User: The target is a bacterial DUF2945 domain-containing protein: MPQEFRRGDRVEWNFRGRRVVGKVRKRLTARTEVAGQVVAASKDDPRYLVRSEKTGKETVRRPSGLTKLS
The starting antibody Fv, numbered sequentially along each chain, is: VH: QVQLVQSGAEVKKPGSSVKVSCKASGGTSISFQFSWVRQAPGQGLEWMGWIYLLDGVTNYAQKFQGRVIITADESSNTAYMELNSLKSEDTAVYYCAKVQDLPLDDDDESISIFIAIWGQGTMVTVSS VL: DIVLTQTPLSLPVSLGDQASISCRSSQSLVDSDGDNELHWYLQKPGQSPKLLIYKASNRASGVPDRFSGSGSGTDFTLKISRVEAEDLGVYFCSQHNPLGPQTFGAGTKLELK

The two are predicted to dock like this:
């Protein structure tokens, strides 16, 4: 079941076998092409742009790959 | 096919200010950190600061602290750099750049995109 | 602050030569993700810089395979196996830290003898 997240939610995800903590920056609900790669987001299958608090790097994650922190 | 399009060249007097814009256009952009870098004639590249467009978080090079203001307008995908108290040594081409990792979704097989796009540059000339 | 030192500052070549450019960092450029955050740009005369190599060794899209990057930590090298006329210009190494300052080397001018 897809969980919905809001901009500013503190979340964690797995990146290369490591726990990364960050914040949700944007909910993506439309199919998007970035540098020739497709982000297959839709309203029924959203993706989330998240930002690592340790590195500042941004990444796109499925809701199933994110866990909300308190 | 994202492009960074900057505002046009400017001629300024010493002591005045300049505000340069940088708009992300063409294609769809989901990476939102912008860096400002300048290059005096015949010189190398000098970092001025960056901004995260979506929340306005900034970091300024110490040399420009107190003289530079970097802002953003998320609704227009535009970043701005304002440099105050201009001196002749501020004559340079001013670039915005977008440099960010952007791994795509599908955590099971990491797909990574590195984005490094530069604007066309804005010549700012400071002369009496 | 991180200092990037490029050598040489000027590299005269003939077309078809191999070229090699060094970038040394005052601090390790390996981040907490394990990436070497060292990138190479080419600035051709009258143009903006363009990305050639990211994260030490990865060619950017559309960059010919005659360009290669190597190194890790503090010592990095850009090589061009056979210089072509469109390769002339100034090469910069750069470190990008999304939470801290961005840094550039002084540049290496690749020019005809």
Where do they meet?

Expert: The light chain faces target F15, R16, R18 and K54 through K57. The heavy chain covers target R25, R51, E58, T59 and a largely nonpolar patch around V34 and L49. All structures and binding changes here come from a computational model, not from observation.

User: The first step combines heavy-chain Q100L/I113S with light-chain D35N. Q100 grazes target E58, I113 rests against A35 and Q37, and D35 forms salt bridges with R16 and K57. What happens?

Expert: Predicted affinity is lower. L100 only brushes target V34, S113 makes faint contact, and N35 cannot form the salt bridges. Lost packing and lost charge may both contribute.

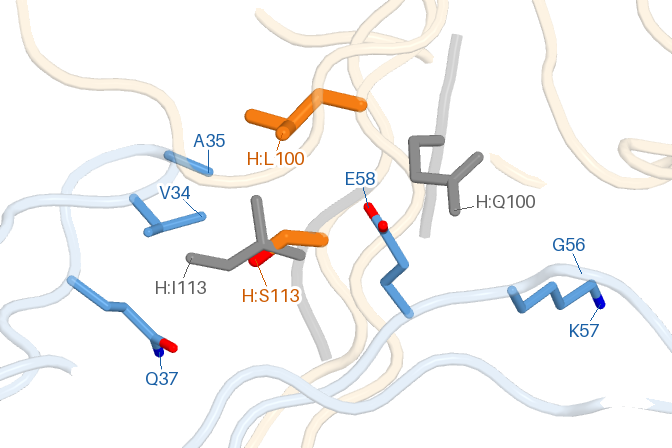
Heavy-chain Q100L/I113S near target V34, A35, Q37 and E58, with old side chains gray, new ones orange and target residues blue. In every panel, a dashed line is a polar contact in that particular model; the discussion ignores those that don't recur across predictions.

User: And light-chain D35N alone, at that same contact with target R16 and K57?

Expert: It is predicted to bind far more weakly, and the model finds no reliable placement. Asparagine keeps the shape but drops the charge, so the charge probably matters. Why the previous combination suffers less is unclear.

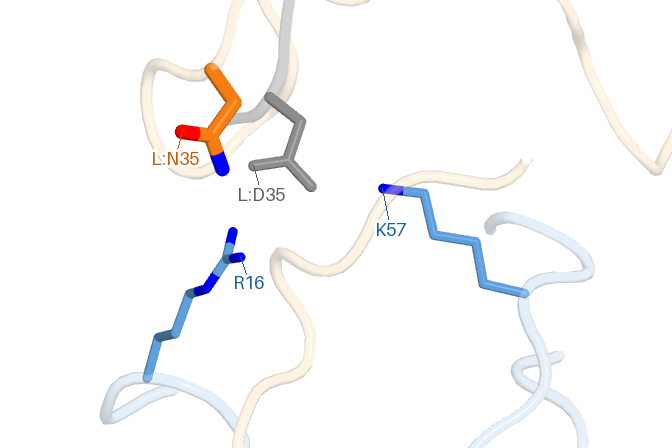
Light-chain D35N, laid onto the earlier design's pose, with target R16 and K57.

User: What about light-chain P98G, where the proline lies against target G56?

Expert: The variant is predicted to bind more weakly. G98 makes a backbone hydrogen bond with target T55, but heavy-chain P103 loses its packing with T59. Glycine may leave the loop too flexible.

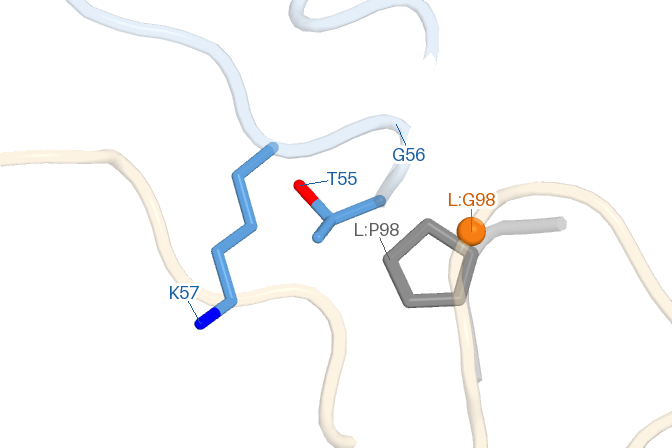
Light-chain P98G with target T55, G56 and K57.

User: Heavy-chain D55 pairs with target R25 and R51. How does D55T fare?

Expert: Predicted affinity is much lower, with no trustworthy docked structure. A neutral threonine presumably cannot replace a carboxylate between arginines.

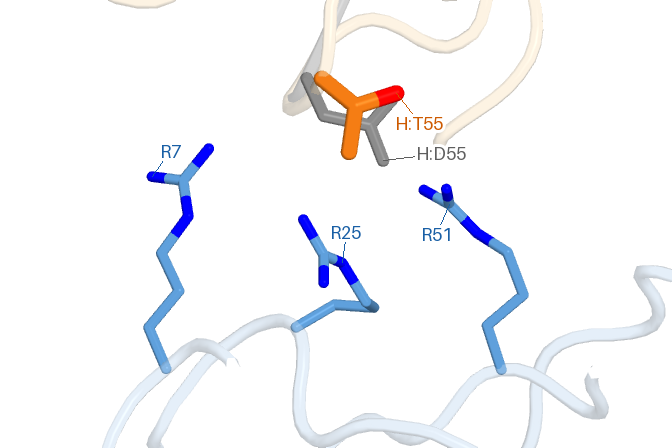
Heavy-chain D55T, laid onto the earlier design's pose, with target R7, R25 and R51.

User: Next is heavy-chain D101N. The aspartate only skims target K57 and E58.

Expert: Predicted affinity is higher, and this becomes the working design. N101 and heavy-chain P103 both now pack against target K57. The aspartate had no salt bridge to lose, and removing its charge may ease the approach to E58.

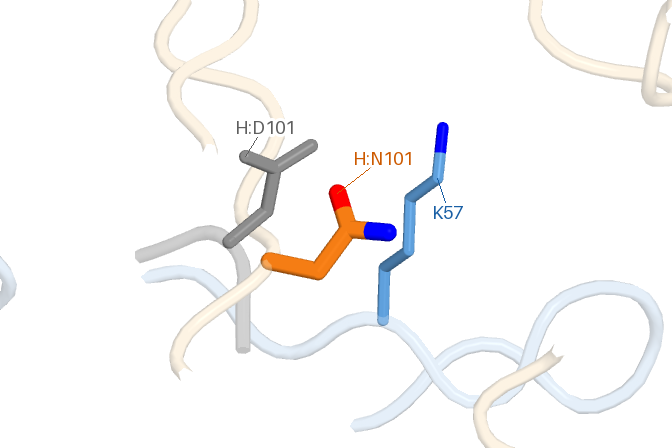
Heavy-chain D101N with target K57.

User: Now heavy-chain Y52F with light-chain D31Y/D33E? Y52 contacts target R51 and E58 and hydrogen-bonds to the G56 backbone. Both aspartates pair with K57, and D33 also touches F15, R16 and R18.

Expert: This is predicted to bind far more weakly, and its placement is uncertain. Disturbing the acids around target K57 is a plausible cause, but the substitutions cannot be separated.

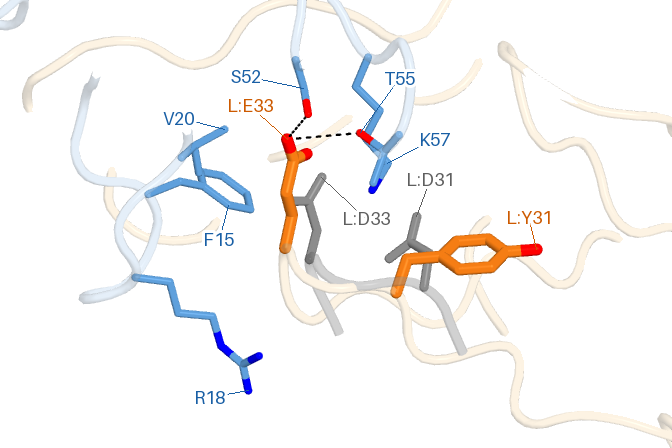
Light-chain D31Y/D33E with target F15, R18, T55 and K57.

User: Heavy-chain L54 sits against target R25 and K26. What does L54K do?

Expert: Predicted affinity is far lower, and no dependable complex emerges. The lysine's positive charge is probably repelled by these basic neighbors.

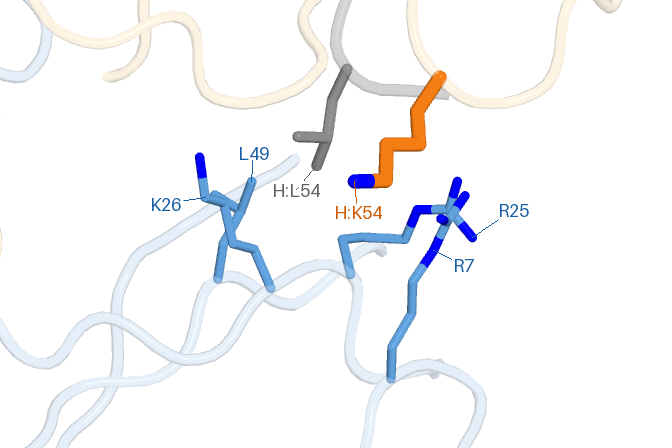
Heavy-chain L54K with target R7, R25 and K26.

User: And heavy-chain S29M, where serine lightly touches target E33, V34 and A35?

Expert: It is predicted to bind more weakly. The methionine finds no lasting contact, and so small a change in contacts hardly explains the result.

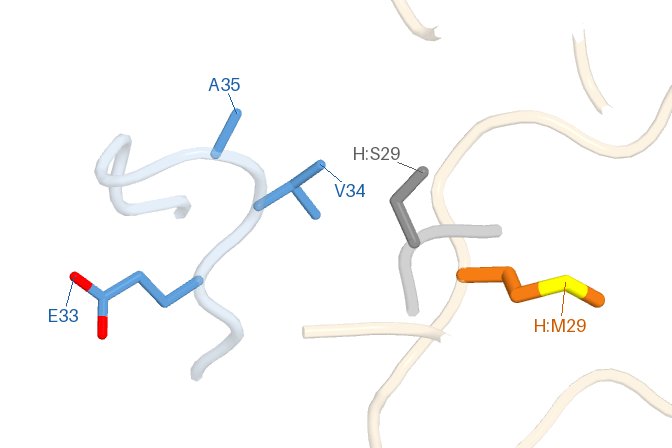
Heavy-chain S29M with target E33, V34 and A35.

User: Light-chain L99 nestles against target K54, T55 and G56. What about L99F?

Expert: Predicted affinity is much lower. F99 reaches target R51 and E53, but heavy-chain P103 loses its packing with F15 and K57 and its hydrogen bond to T59. The larger ring may shift the antibody enough to displace CDR-H3.

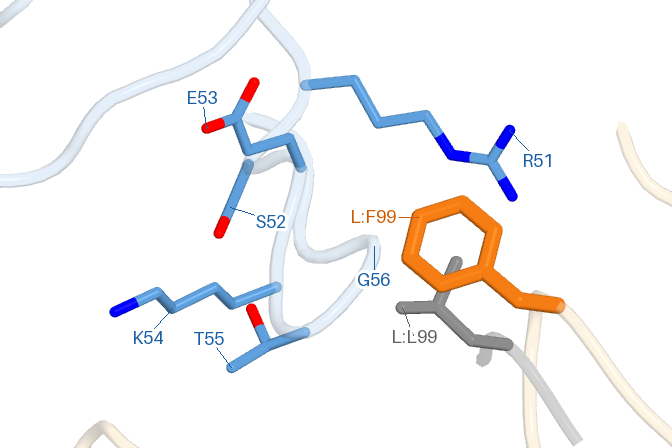
Light-chain L99F with target R51 through G56.

User: Then comes heavy-chain T28S/Y52W/P103I. T28 grazes target E33, and Y52 contacts R51, E58 and G56. P103 lies against F15, K57 and T59, with a backbone hydrogen bond to T59.

Expert: This is predicted to bind far more tightly and becomes the working design. S28 hydrogen-bonds to target T32, and W52 keeps the R51 and E58 packing without the G56 bond. I103 retains proline's packing and pairs backbone to backbone with target E58 and V60, while heavy-chain N101 also pairs with E58.

Unlike proline, isoleucine has a backbone NH and suits a strand, so CDR-H3 plausibly extends the target's sheet. Still, no substitution is isolated here.

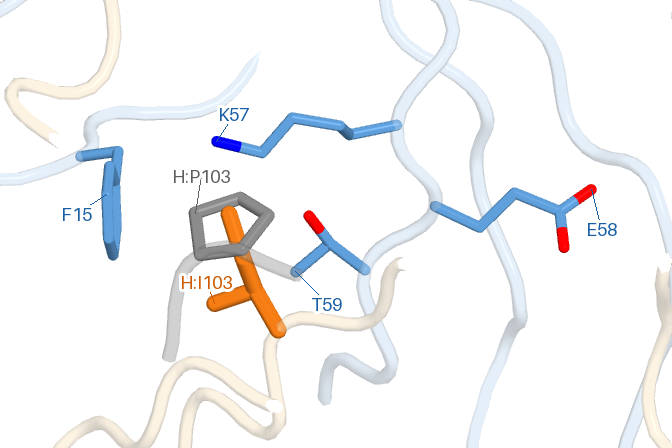
Heavy-chain P103I with target F15, K57, E58 and T59.

User: What of heavy-chain L102I/I111T/S112E? L102 contacts target E58, I111 contacts Q37, and S112 is just within reach of R16.

Expert: Predicted affinity is essentially unchanged, so the working design stays. I102 contacts target V34, and E112 meets F15 and forms a salt bridge with R16, while T111 lets go of Q37. Gains and losses may cancel.

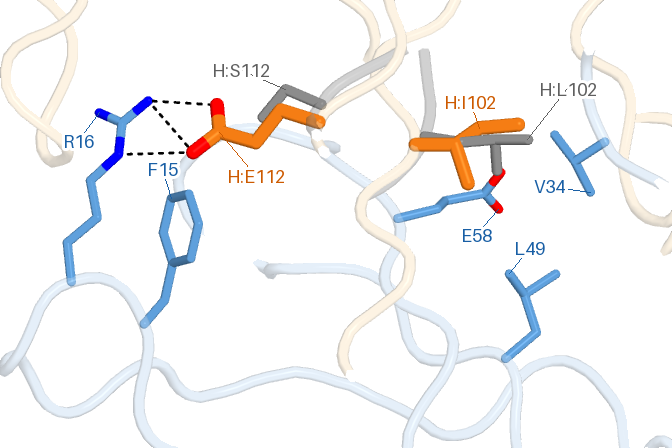
Heavy-chain L102I/S112E with target F15, R16, V34 and E58.

User: And heavy-chain L54Y/S110W/I111S? L54 now lies against target R25, its backbone hydrogen-bonded to R7. S110 touches F15, and I111 touches Q37.

Expert: The variant is predicted to bind far more weakly. Y54 keeps the R7 bond but leaves R25, W110 adds R16, and S111 disengages. Heavy-chain I103 loses its backbone pairing with target V60, suggesting that the strand is disturbed.

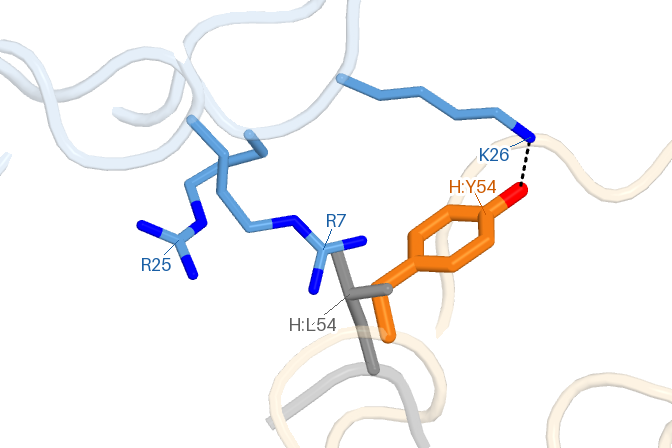
Heavy-chain L54Y with target R7, R25 and K26.

User: Consider heavy-chain L54P/D105L/S110Y. L54 and S110 start as just described. D105 contacts target F15, pairs with the V60 backbone and forms a salt bridge with R61.

Expert: Predicted affinity is far lower. P54 only brushes target R7, and L105 has no stable contact. Y110 reaches R16 and hydrogen-bonds to R61, which probably cannot offset those losses.

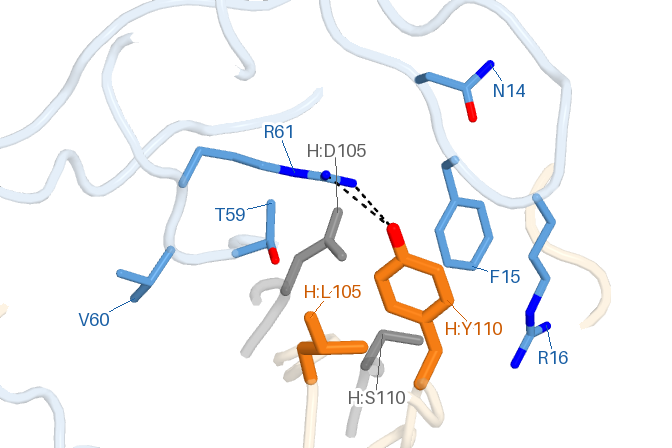
Heavy-chain D105L/S110Y with target F15, R16, V60 and R61.

User: Light-chain N97 makes only glancing contact with target T55. Does N97D matter?

Expert: It is predicted to bind more weakly. D97 stays peripheral, yet light-chain D33 and D35 lose their bonds to target R16, and heavy-chain D106 loses its salt bridge with R62. An extra charge without a partner may unsettle the loops, though the local contacts do not show how.

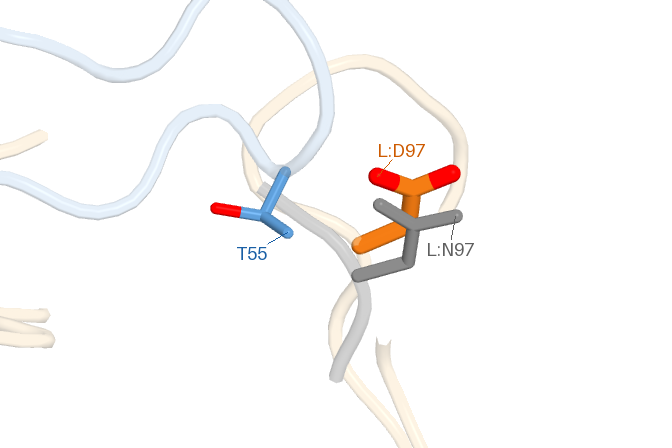
Light-chain N97D with target T55.

User: How about heavy-chain I30L/I111Y with light-chain L99V? I30 contacts target T32, V34 and L49, I111 contacts Q37, and L99 covers T55 and G56.

Expert: Predicted affinity is lower. L30 trades target L49 for L28, Y111 keeps Q37, and the shorter V99 loses G56. All remain largely nonpolar, so shape is the likely issue.

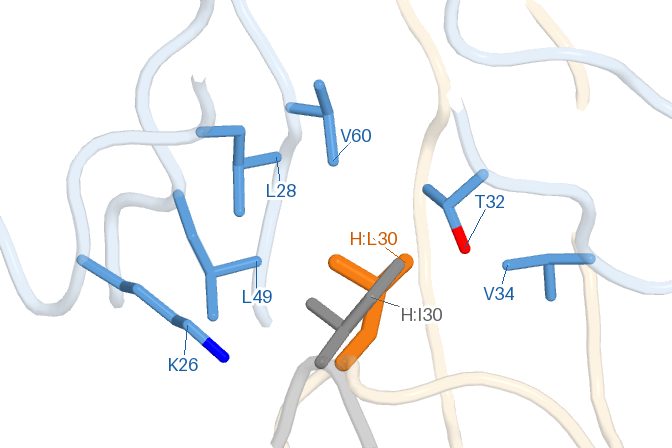
Heavy-chain I30L with target L28, T32, V34 and L49.

User: Take heavy-chain I30D/N101Y/I103L. I30 occupies that same patch. N101 and I103 both contact target K57 and the E58 backbone, and I103 also meets F15, T59 and V60.

Expert: This is predicted to bind much more weakly. D30 leaves the patch and merely skims target K26 and E33. Y101 keeps its contacts, but L103 and heavy-chain D105 no longer pair with the V60 backbone. A charge at a nonpolar patch and a frayed strand could each be costly.

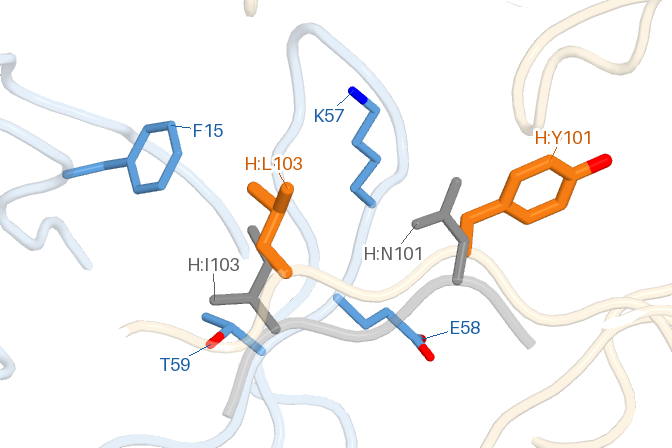
Heavy-chain N101Y/I103L with target F15, K57, E58 and T59.

User: And heavy-chain S112L/I113N with light-chain P98G? S112 grazes target R16, I113 rests against A35, and P98 against G56.

Expert: Predicted affinity is much lower. None of the new residues holds a contact, and CDR-H3 again loses its pairing with target V60. P98G was unfavorable alone in the starting design, so it may contribute.

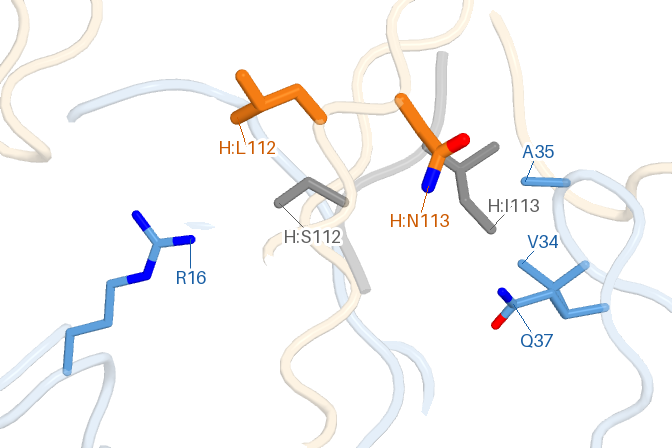
Heavy-chain S112L/I113N with target R16, V34, A35 and Q37.

User: What about light-chain L99Y, replacing the leucine over target T55 and G56?

Expert: It is predicted to bind far more weakly, although Y99 adds contacts with target R51, E53 and K54 and a hydrogen bond to the S52 backbone. The contacts do not explain this, but phenylalanine's similar result suggests that an aromatic ring is too bulky here.

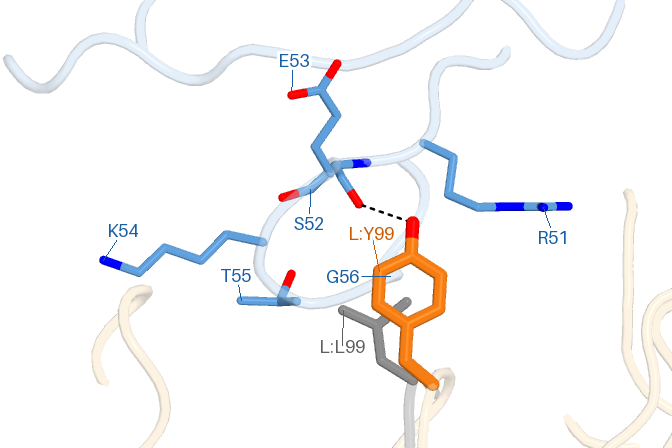
Light-chain L99Y with target R51 through G56.

User: Which design comes out best?

Expert: The one carrying heavy-chain T28S/Y52W/D101N/P103I, with the light chain unchanged. It is predicted to bind far more tightly than the start, with a confidently modelled interface.

Its sequence is: VH: QVQLVQSGAEVKKPGSSVKVSCKASGGSSISFQFSWVRQAPGQGLEWMGWIWLLDGVTNYAQKFQGRVIITADESSNTAYMELNSLKSEDTAVYYCAKVQNLILDDDDESISIFIAIWGQGTMVTVSS VL: DIVLTQTPLSLPVSLGDQASISCRSSQSLVDSDGDNELHWYLQKPGQSPKLLIYKASNRASGVPDRFSGSGSGTDFTLKISRVEAEDLGVYFCSQHNPLGPQTFGAGTKLELK

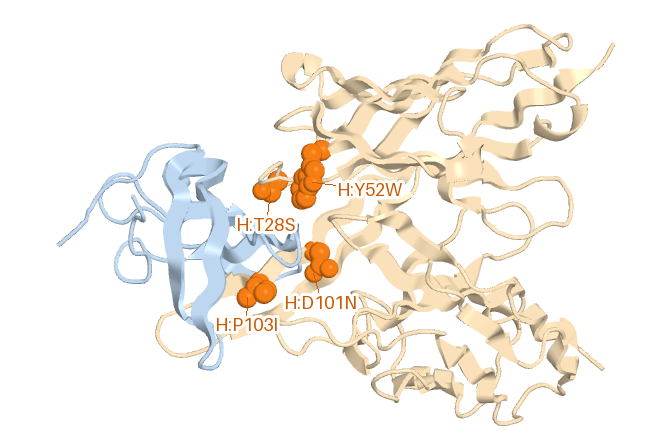
The whole final complex, with the target pale blue, the binder pale orange and side chains that differ from the start as orange spheres.

User: So what does this target want from a binder?

Expert: The predictions favor a CDR-H3 that pairs as a strand with target E58 through V60, with neutral asparagine at heavy-chain 101 and isoleucine at 103. Acids should face the basic residues: light-chain D35 at target R16 and K57, and heavy-chain D55 at R25 and R51, have the clearest support. Light-chain D31, D33 and E37 also pair with target K57, and heavy-chain D105 through D107 meet R61 and R62.

Packing comes from heavy-chain I30 at target V34 and L49, W52 at R51 and E58, and L54 at R25, with light-chain P98 and L99 over the T55 and G56 loop. The predictions argue against neutralizing paired acids, lysine at heavy-chain 54, methionine at heavy-chain 29, and aspartate at light-chain 97, glycine at 98 or aromatics at 99. Added contacts are a poor trade when they cost strand pairing or salt bridges.